# Designing a minibinder against a DUF1844 protein

The target was a DUF1844 domain-containing protein from Chloroflexota.

Target sequence: MSEETSNGIISEDQAVELLALFVSSAQLLMHEPAHYGPLRLLTATERLSAMMLEKATEETRPFLELAIERIPQMHVQMSDVPAYKAGLEELNAAIGDCLVRRAGLEEGASQ

Starting binder: MSLKEEIKKLAKEYKAAKQDQIDQVIEFLANNDPKSPEGIKKMLKIYDKGDEKLAKILRKIYKLSKKLKAQ

A model of the two together, with the target as the first chain:
């Protein structure tokens, strides 16, 4: 019901699930063309974002919501390399914005 | 079957499911163009099904592990 196994932003069980995804993906990539590497990394990003969403701070939440929404769309478009690269740039920009917000610099960053 | 034996059985199932996912990826690469839109859609299905199966097994193990620790 209200059973929470951790006081952190994700539980140890969730962290182990993500670690399993990373290790399994690395194993699969030994057999796959290199362009599937970004797909597996973004799959892990999406999963971590979903795990974090419930307890995330207001500074981090916009990135998590963007990742959850956009990453599946990017995977469907992976054969369109320019569109995929643009999606990666969007995610990187959003991480940058998140870091600025977390540091308390967003209101002054434009100056 | 004891909680410990159930967890061990699930650990074996996890290993088998992971190997099955690897086998499906290898078979896909032998029969499909991994760069084509159709190939990418097939690979995404293989990933989604395999990843969800692995996650479900891990979640079952978590649940039983908490039960065991509560004894």
């Amino acid at each position: 019901m209200s059973e929470e196994t951790s006081n952190g932003i994700i539980s140890e069980d969730q962290a182990v699930e993500l670690l399993a995804l990373f290790v399994s993906s690395a194993q699969l990539l030994m057999h796959e063309p290199a362009h599937y590497g970004p797909l597996r990394l973004l799959t892990a990003t999406e999963r971590l974002s979903a795990m974090m969403l419930e307890k995330a701070t207001e500074e981090t939440r916009p990135f998590l919501e963007l990742a959850i929404e956009r990453i599946p769309q990017m995977h469907v478009q992976m054969s369109d390399v320019p569109a995929y690269k643009a999606g990666l740039e969007e995610l990187n920009a959003a991480i940058g914005d998140c870091l600025v917000r977390r540091a308390g610099l967003e209101e002054g960053a434009s100056q | 079957m004891s909680l410990k034996e159930e967890i061990k059985k699930l650990a074996k199932e996890y290993k088998a499911a992971k190997q099955d996912q690897i086998d499906q990826v290898i078979e896909f690469l032998a029969n499909n163009d991994p760069k084509s839109p159709e190939g990418i859609k097939k690979m995404l299905k293989i990933y989604d099904k395999g990843d969800e199966k692995l996650a479900k097994i891990l979640r079952k193990i978590y649940k039983l592990s908490k039960k065991l620790k509560a004894q």

Every structure and outcome here was computed, and none was measured.

## The binder's loop and its flanking helices

Round 1 made two substitutions in the binder's helix 2, Pro37→Ile and Ile40→Phe. Pro37 had grazed the target's Ser79, and Ile40 had rested against its Met78 and Ser79. By the model's reckoning, the variant was a weaker binder than the starting design, which remained the incumbent. It could not be placed confidently on the target, so neither substitution could be singled out.

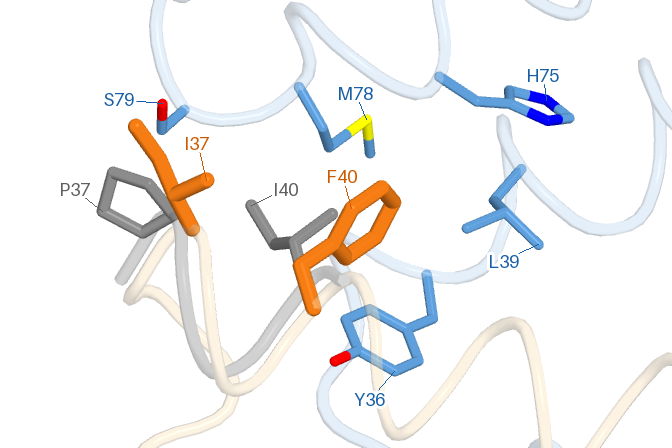
Pro37→Ile and Ile40→Phe near the target's His75, Met78 and Ser79, with old side chains gray, new ones orange and target residues blue. Here and below, any dashes link polar atoms that lie close in one sampled model; only those that persist from model to model count as bonds in the text.

Round 2 tried Ile26→Met in helix 1, where isoleucine had touched the target's His31. In this binder, the substitution did not appreciably alter predicted binding, and it was set aside. Methionine touched the same histidine, suggesting that either hydrophobic shape served.

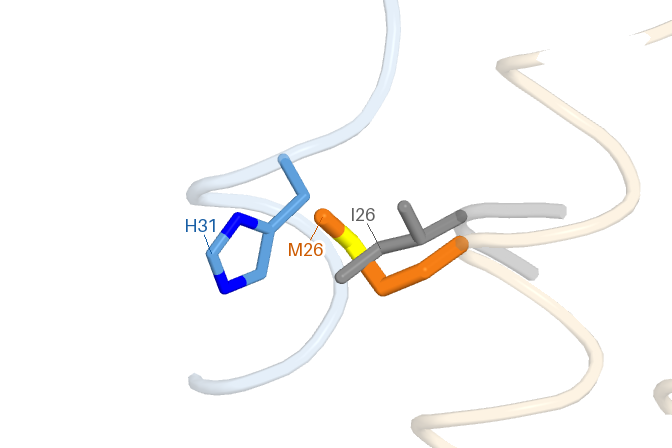
Ile26→Met beside the target's His31.

Round 3 modified the loop through Lys35→Leu, where lysine had lain against the target's His35. Predicted affinity rose, and the variant became the incumbent. Leucine kept that contact, while the binder's Leu29 traded the target's Pro33 for His31. An uncharged side chain may have covered the histidine ring more comfortably.

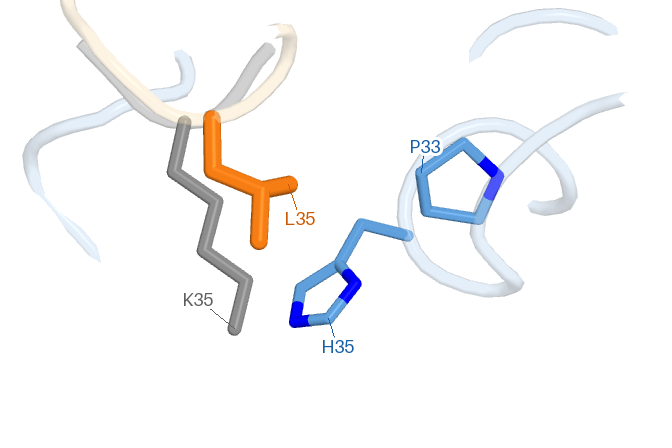
Lys35→Leu near the target's Pro33 and His35.

## Helix 2 opposite the target's Tyr36 and Arg40

Round 4 tested Tyr47→His. Tyrosine had hydrogen-bonded to the target's Glu32 and pressed against its Leu28, Tyr36, Leu39 and Arg40. The substitution was predicted to improve binding greatly and was carried forward. Histidine touched only Tyr36 and Arg40 with its ring, but hydrogen-bonded to both Glu32 and Arg40. The binder's Lys18 also gained hydrogen bonds to the target's Ser24. A compact ring able to donate and accept hydrogen bonds plausibly suited these oppositely charged neighbours.

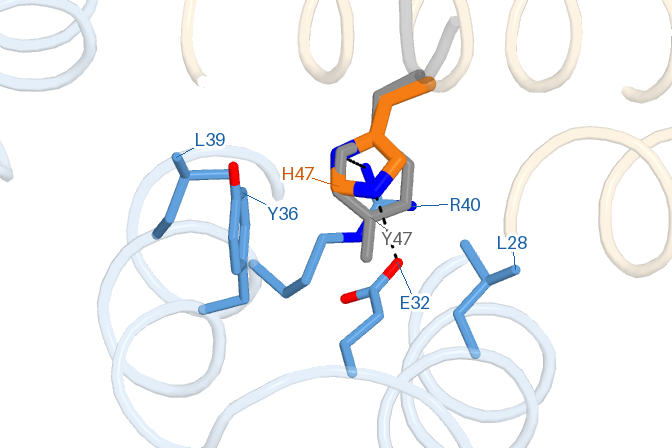
Tyr47→His among the target's Glu32, Tyr36 and Arg40.

Round 5 introduced Met43→Ile, where methionine had leaned on the target's Tyr36. The binder carrying it underperformed the incumbent in modelled binding and was dropped. Isoleucine still reached Tyr36, but the binder's His47 lost contact with that ring, and its Leu44 left the target's Leu39. Branching near the backbone may have disturbed the surrounding fit.

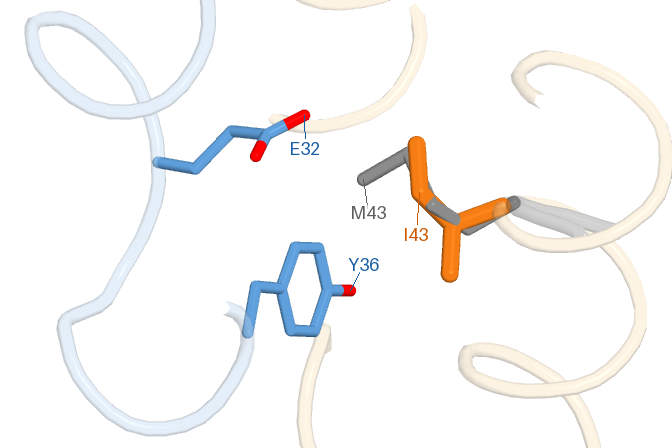
Met43→Ile near the target's Glu32 and Tyr36.

Round 6 combined Lys18→Val with His47→Tyr. Lysine had bonded to the target's Ser24 and touched Gln27, while histidine had linked Glu32 and Arg40. The computed verdict was sharply reduced binding, and the incumbent stayed. Valine only brushed Gln27, and tyrosine regained its broad contacts without bonding to Arg40. Undoing round 4 probably hurt, though valine's share was unknown.

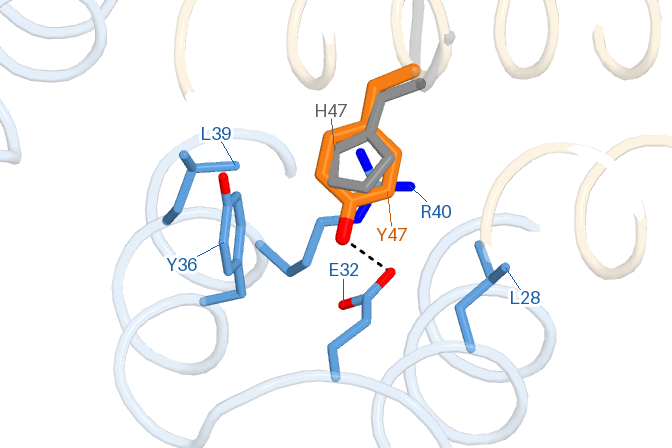
His47→Tyr among the target's Leu28, Glu32, Tyr36, Leu39 and Arg40.

Round 7 made Leu44→Ile, where leucine had sat against the target's Leu39 and His75. By the model's reckoning, the variant was about as good a binder as the incumbent, which was retained. Isoleucine kept both contacts and added the target's Val76, while the binder's His47 lost its bond to Arg40. Either the changes offset each other, or that bond alone did not explain histidine's advantage.

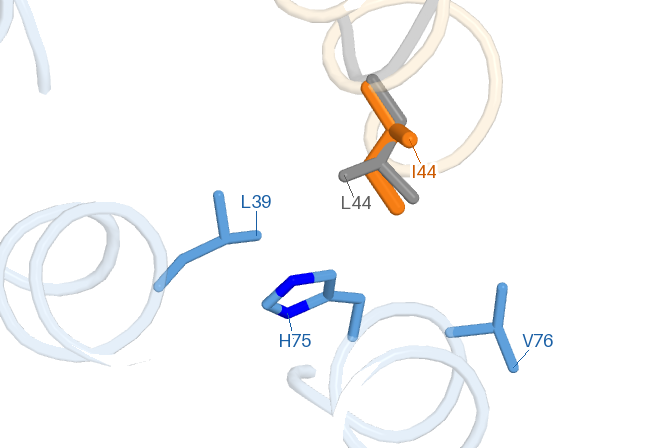
Leu44→Ile beside the target's Leu39, His75 and Val76.

Round 8 paired His47→Arg with Lys56→Glu. Histidine had bonded to the target's Glu32 and Arg40, whereas Lys56 had no lasting contact. In this binder, the pair reduced predicted binding and was discarded. Arginine bonded to the target's Thr43 and His75 instead, and the binder's Asp51 lost its salt bridge to Arg40. A long cation may have sat poorly beside Arg40, although Glu56, still away from the target, could have contributed.

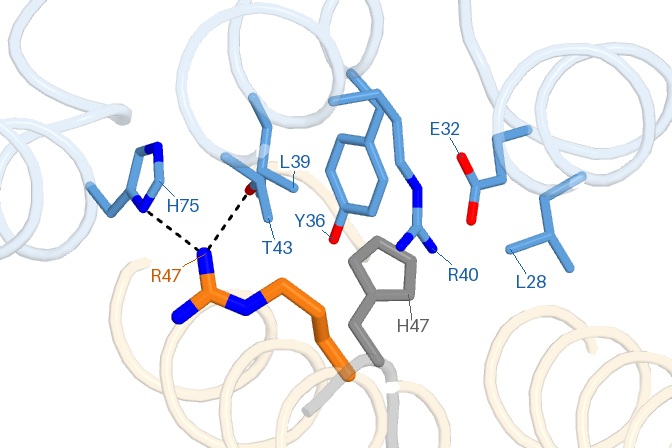
His47→Arg near the target's Glu32, Arg40, Thr43 and His75.

Round 9 modified the binder through His47→Asp and Leu54→Trp. Histidine had spanned the target's Glu32, Tyr36 and Arg40, and leucine had skimmed its Ser24. Predicted affinity fell steeply, and neither substitution was kept. Aspartate formed a salt bridge with Arg40 but abandoned Glu32 and Tyr36. Tryptophan reached the target's Ala20 and Leu21, while the binder's Lys18 and Gln21 lost contacts. Acid near Glu32 or bulk at position 54 could each have been costly.

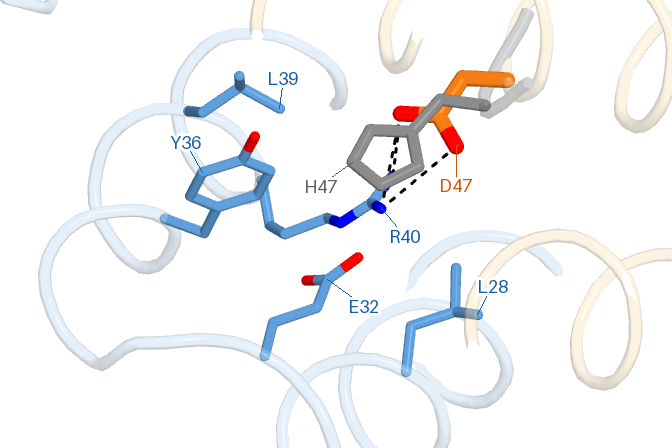
His47→Asp among the target's Glu32, Tyr36 and Arg40.

## Helix 1, the loop and the ends of helix 2

Round 10 tried Val25→Ile, where valine had touched the target's Leu28 and Glu32. The substitution was predicted to make little difference to binding and was not adopted. Isoleucine touched only Glu32, as the binder's Met43 now also did, so the extra carbon apparently just redistributed contacts.

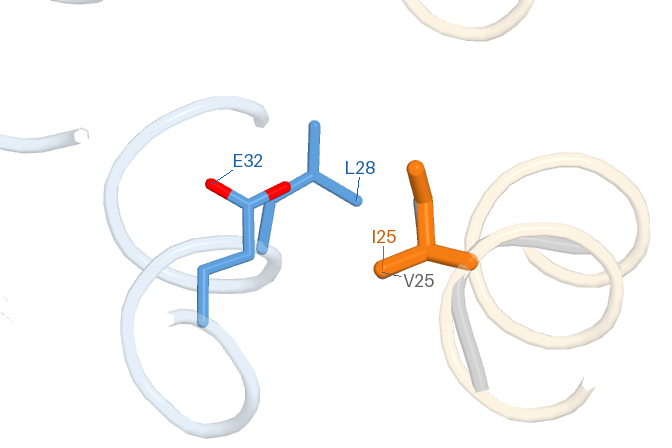
Val25→Ile beside the target's Leu28 and Glu32.

Round 11 brought together Pro37→Leu and Tyr62→Leu. Proline had scarcely reached the target's Ser79, and tyrosine had lain against its Asp13. The binder carrying both outperformed the incumbent in modelled binding and replaced it. Leu37 met the target's Val76, Leu62 stayed on Asp13, and the binder's Arg59 gained contact with the target's Glu17. Added hydrophobic contact at Val76 was a plausible reason, but neither substitution was tested alone.

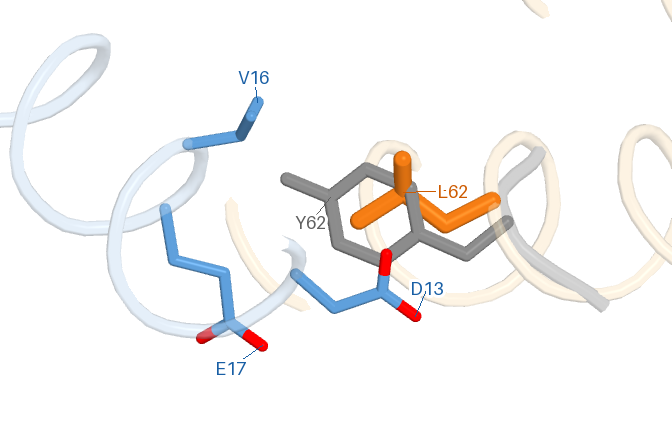
Tyr62→Leu near the target's Asp13, Val16 and Glu17.

Round 12 tested Lys15→Ala, at a binder position with no persistent target contact. The computed verdict was essentially unchanged binding, so the incumbent stood. Alanine made no steady contact either, as expected outside the interface.

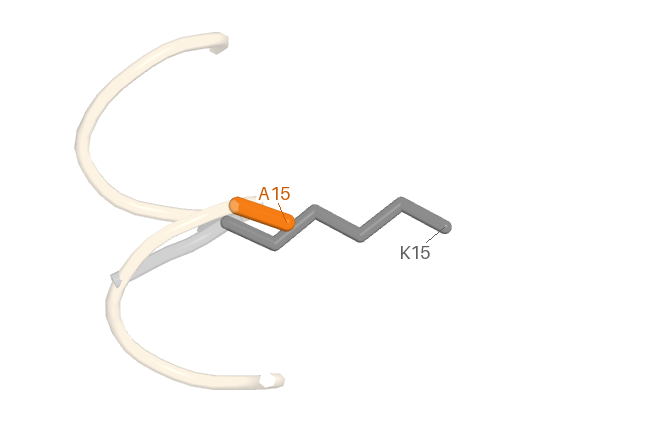
Lys15→Ala, with no target residue close enough to be drawn.

Round 13 made Gln21→Glu, where glutamine had rested on the target's Leu28. By the model's reckoning, the variant was a weaker binder than the incumbent, and it was dropped. Glutamate kept Leu28 and gained a salt bridge to the target's Arg40, but the binder's Lys18 left Ser24 and bonded to Gln27. The new ion pair perhaps failed to repay that loss and the cost of partly burying a charge.

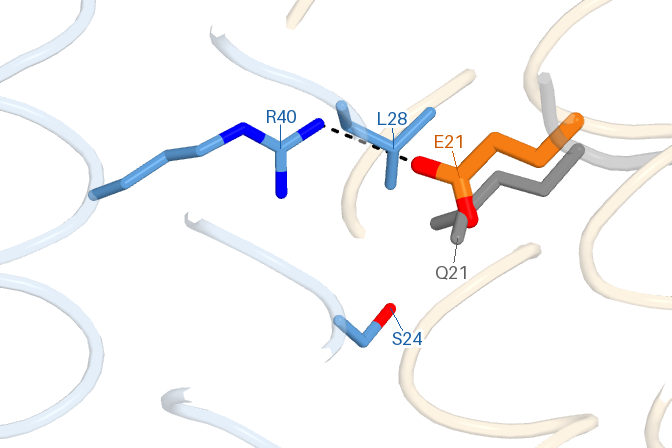
Gln21→Glu near the target's Ser24, Leu28 and Arg40.

Round 14 introduced Pro34→Tyr in the loop. Proline had touched the target's Pro33 and made a backbone hydrogen bond to its Tyr36. In this binder, the substitution reduced predicted binding and was not kept. Tyrosine preserved both interactions and added contact with Tyr36, so the contacts did not explain the result. Proline's rigidity may have helped shape the loop.

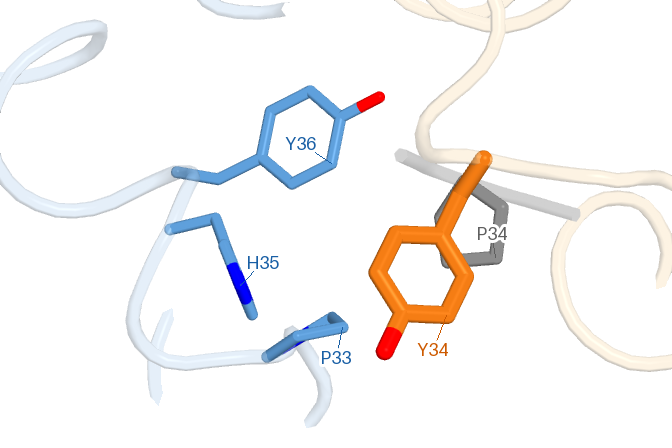
Pro34→Tyr beside the target's Pro33, His35 and Tyr36.

## The middle of helix 2

Round 15 modified the binder through Asp51→Glu and Leu54→Lys. Aspartate had formed a salt bridge with the target's Arg40, and leucine had lightly touched its Ser24. Predicted affinity fell sharply, leaving the incumbent in place. Glutamate kept the bridge, and Lys54 bonded to Ser24, which the binder's Lys18 lost entirely. The lysines may have competed for that serine, though the longer acid could also have strained the fit.

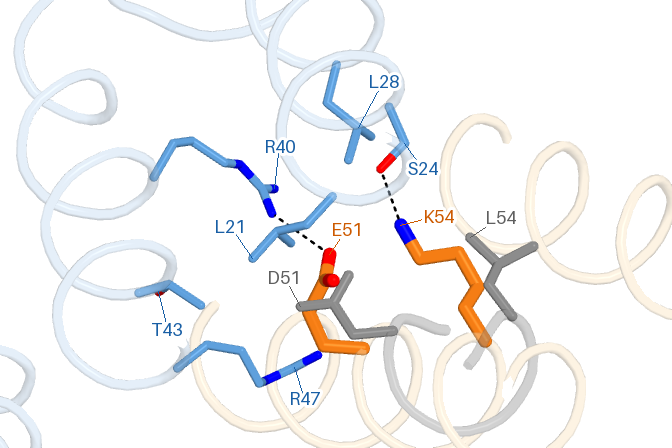
Asp51→Glu and Leu54→Lys near the target's Leu21, Ser24 and Arg40.

Round 16 combined His47→Tyr with Leu54→Thr, replacing the link between the target's Glu32 and Arg40 and the faint contact with its Ser24. The pair was predicted to impair binding severely and was discarded. Tyrosine again bonded to Glu32 but not Arg40, threonine made no stable contact, and the binder's Lys18 lost its bond to Ser24's backbone. Round 4 pointed to tyrosine as a likely cause, without clearing threonine.

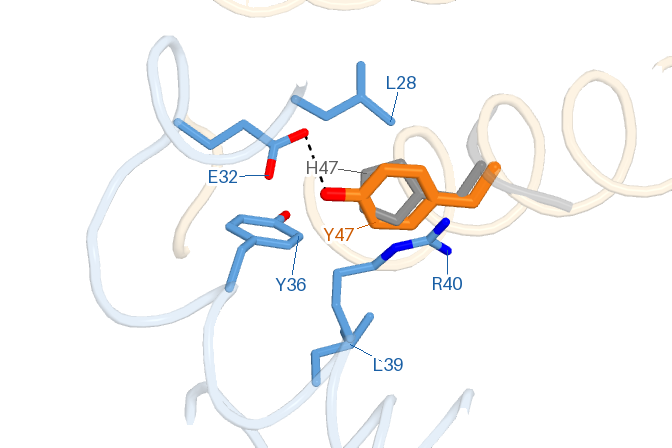
His47→Tyr beside the target's Glu32, Tyr36 and Arg40.

Round 17 tried His47→Leu alone, replacing the ring that had touched the target's Tyr36 and bonded to its Glu32 and Arg40. The binder carrying it fell far short of the incumbent in modelled binding and was dropped. Leucine touched only Arg40, and the binder's Asp51 lost its salt bridge. Similar bulk without polar atoms was apparently insufficient.

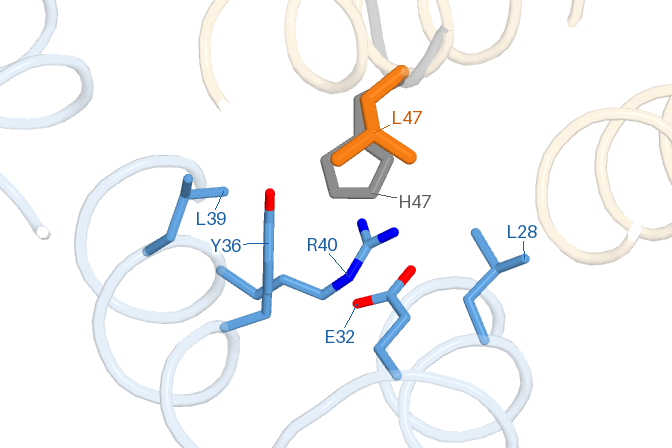
His47→Leu among the target's Glu32, Tyr36 and Arg40.

## The interface as a whole

The best design emerged from round 11 and carried Lys35→Leu, Pro37→Leu, Tyr47→His and Tyr62→Leu. It was predicted to bind far better than the start, with a confidently modelled interface.

Final binder: MSLKEEIKKLAKEYKAAKQDQIDQVIEFLANNDPLSLEGIKKMLKIHDKGDEKLAKILRKILKLSKKLKAQ

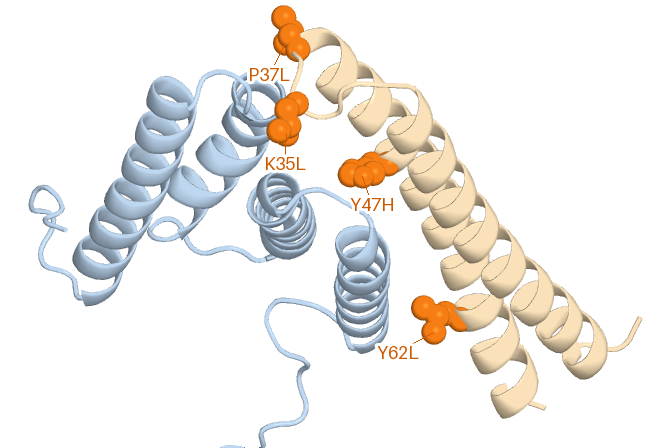
The final complex, with the target pale blue, the binder pale orange and side chains differing from the start as orange spheres.

The predictions most clearly favored histidine at binder position 47, between the target's Glu32 and Arg40. Around it lay polar partners: the binder's Asp51 for Arg40, Lys18 for Ser24, and neutral Gln21 against Leu28. Farther along, its Arg59 and Lys66 paired with the target's Glu17 and Asp13, though neither was varied.

Elsewhere the predictions favored moderately sized hydrophobic side chains: the binder's Leu35 on the target's His35, Met43 on Tyr36, Pro34 on Pro33, and Leu37 with Leu62, supported only as a pair. Binder positions 25, 26 and 44 tolerated conservative hydrophobic swaps.

The predictions argued against tyrosine or leucine at binder position 47, isoleucine at 43, glutamate at 21 and tyrosine at 34. Charged residues at 47 and replacements of Leu54 or Ile40 also fared poorly, but only in combinations. New contacts seldom appeared worthwhile when they disrupted the hydrogen bonds around the target's Ser24, Glu32 and Arg40.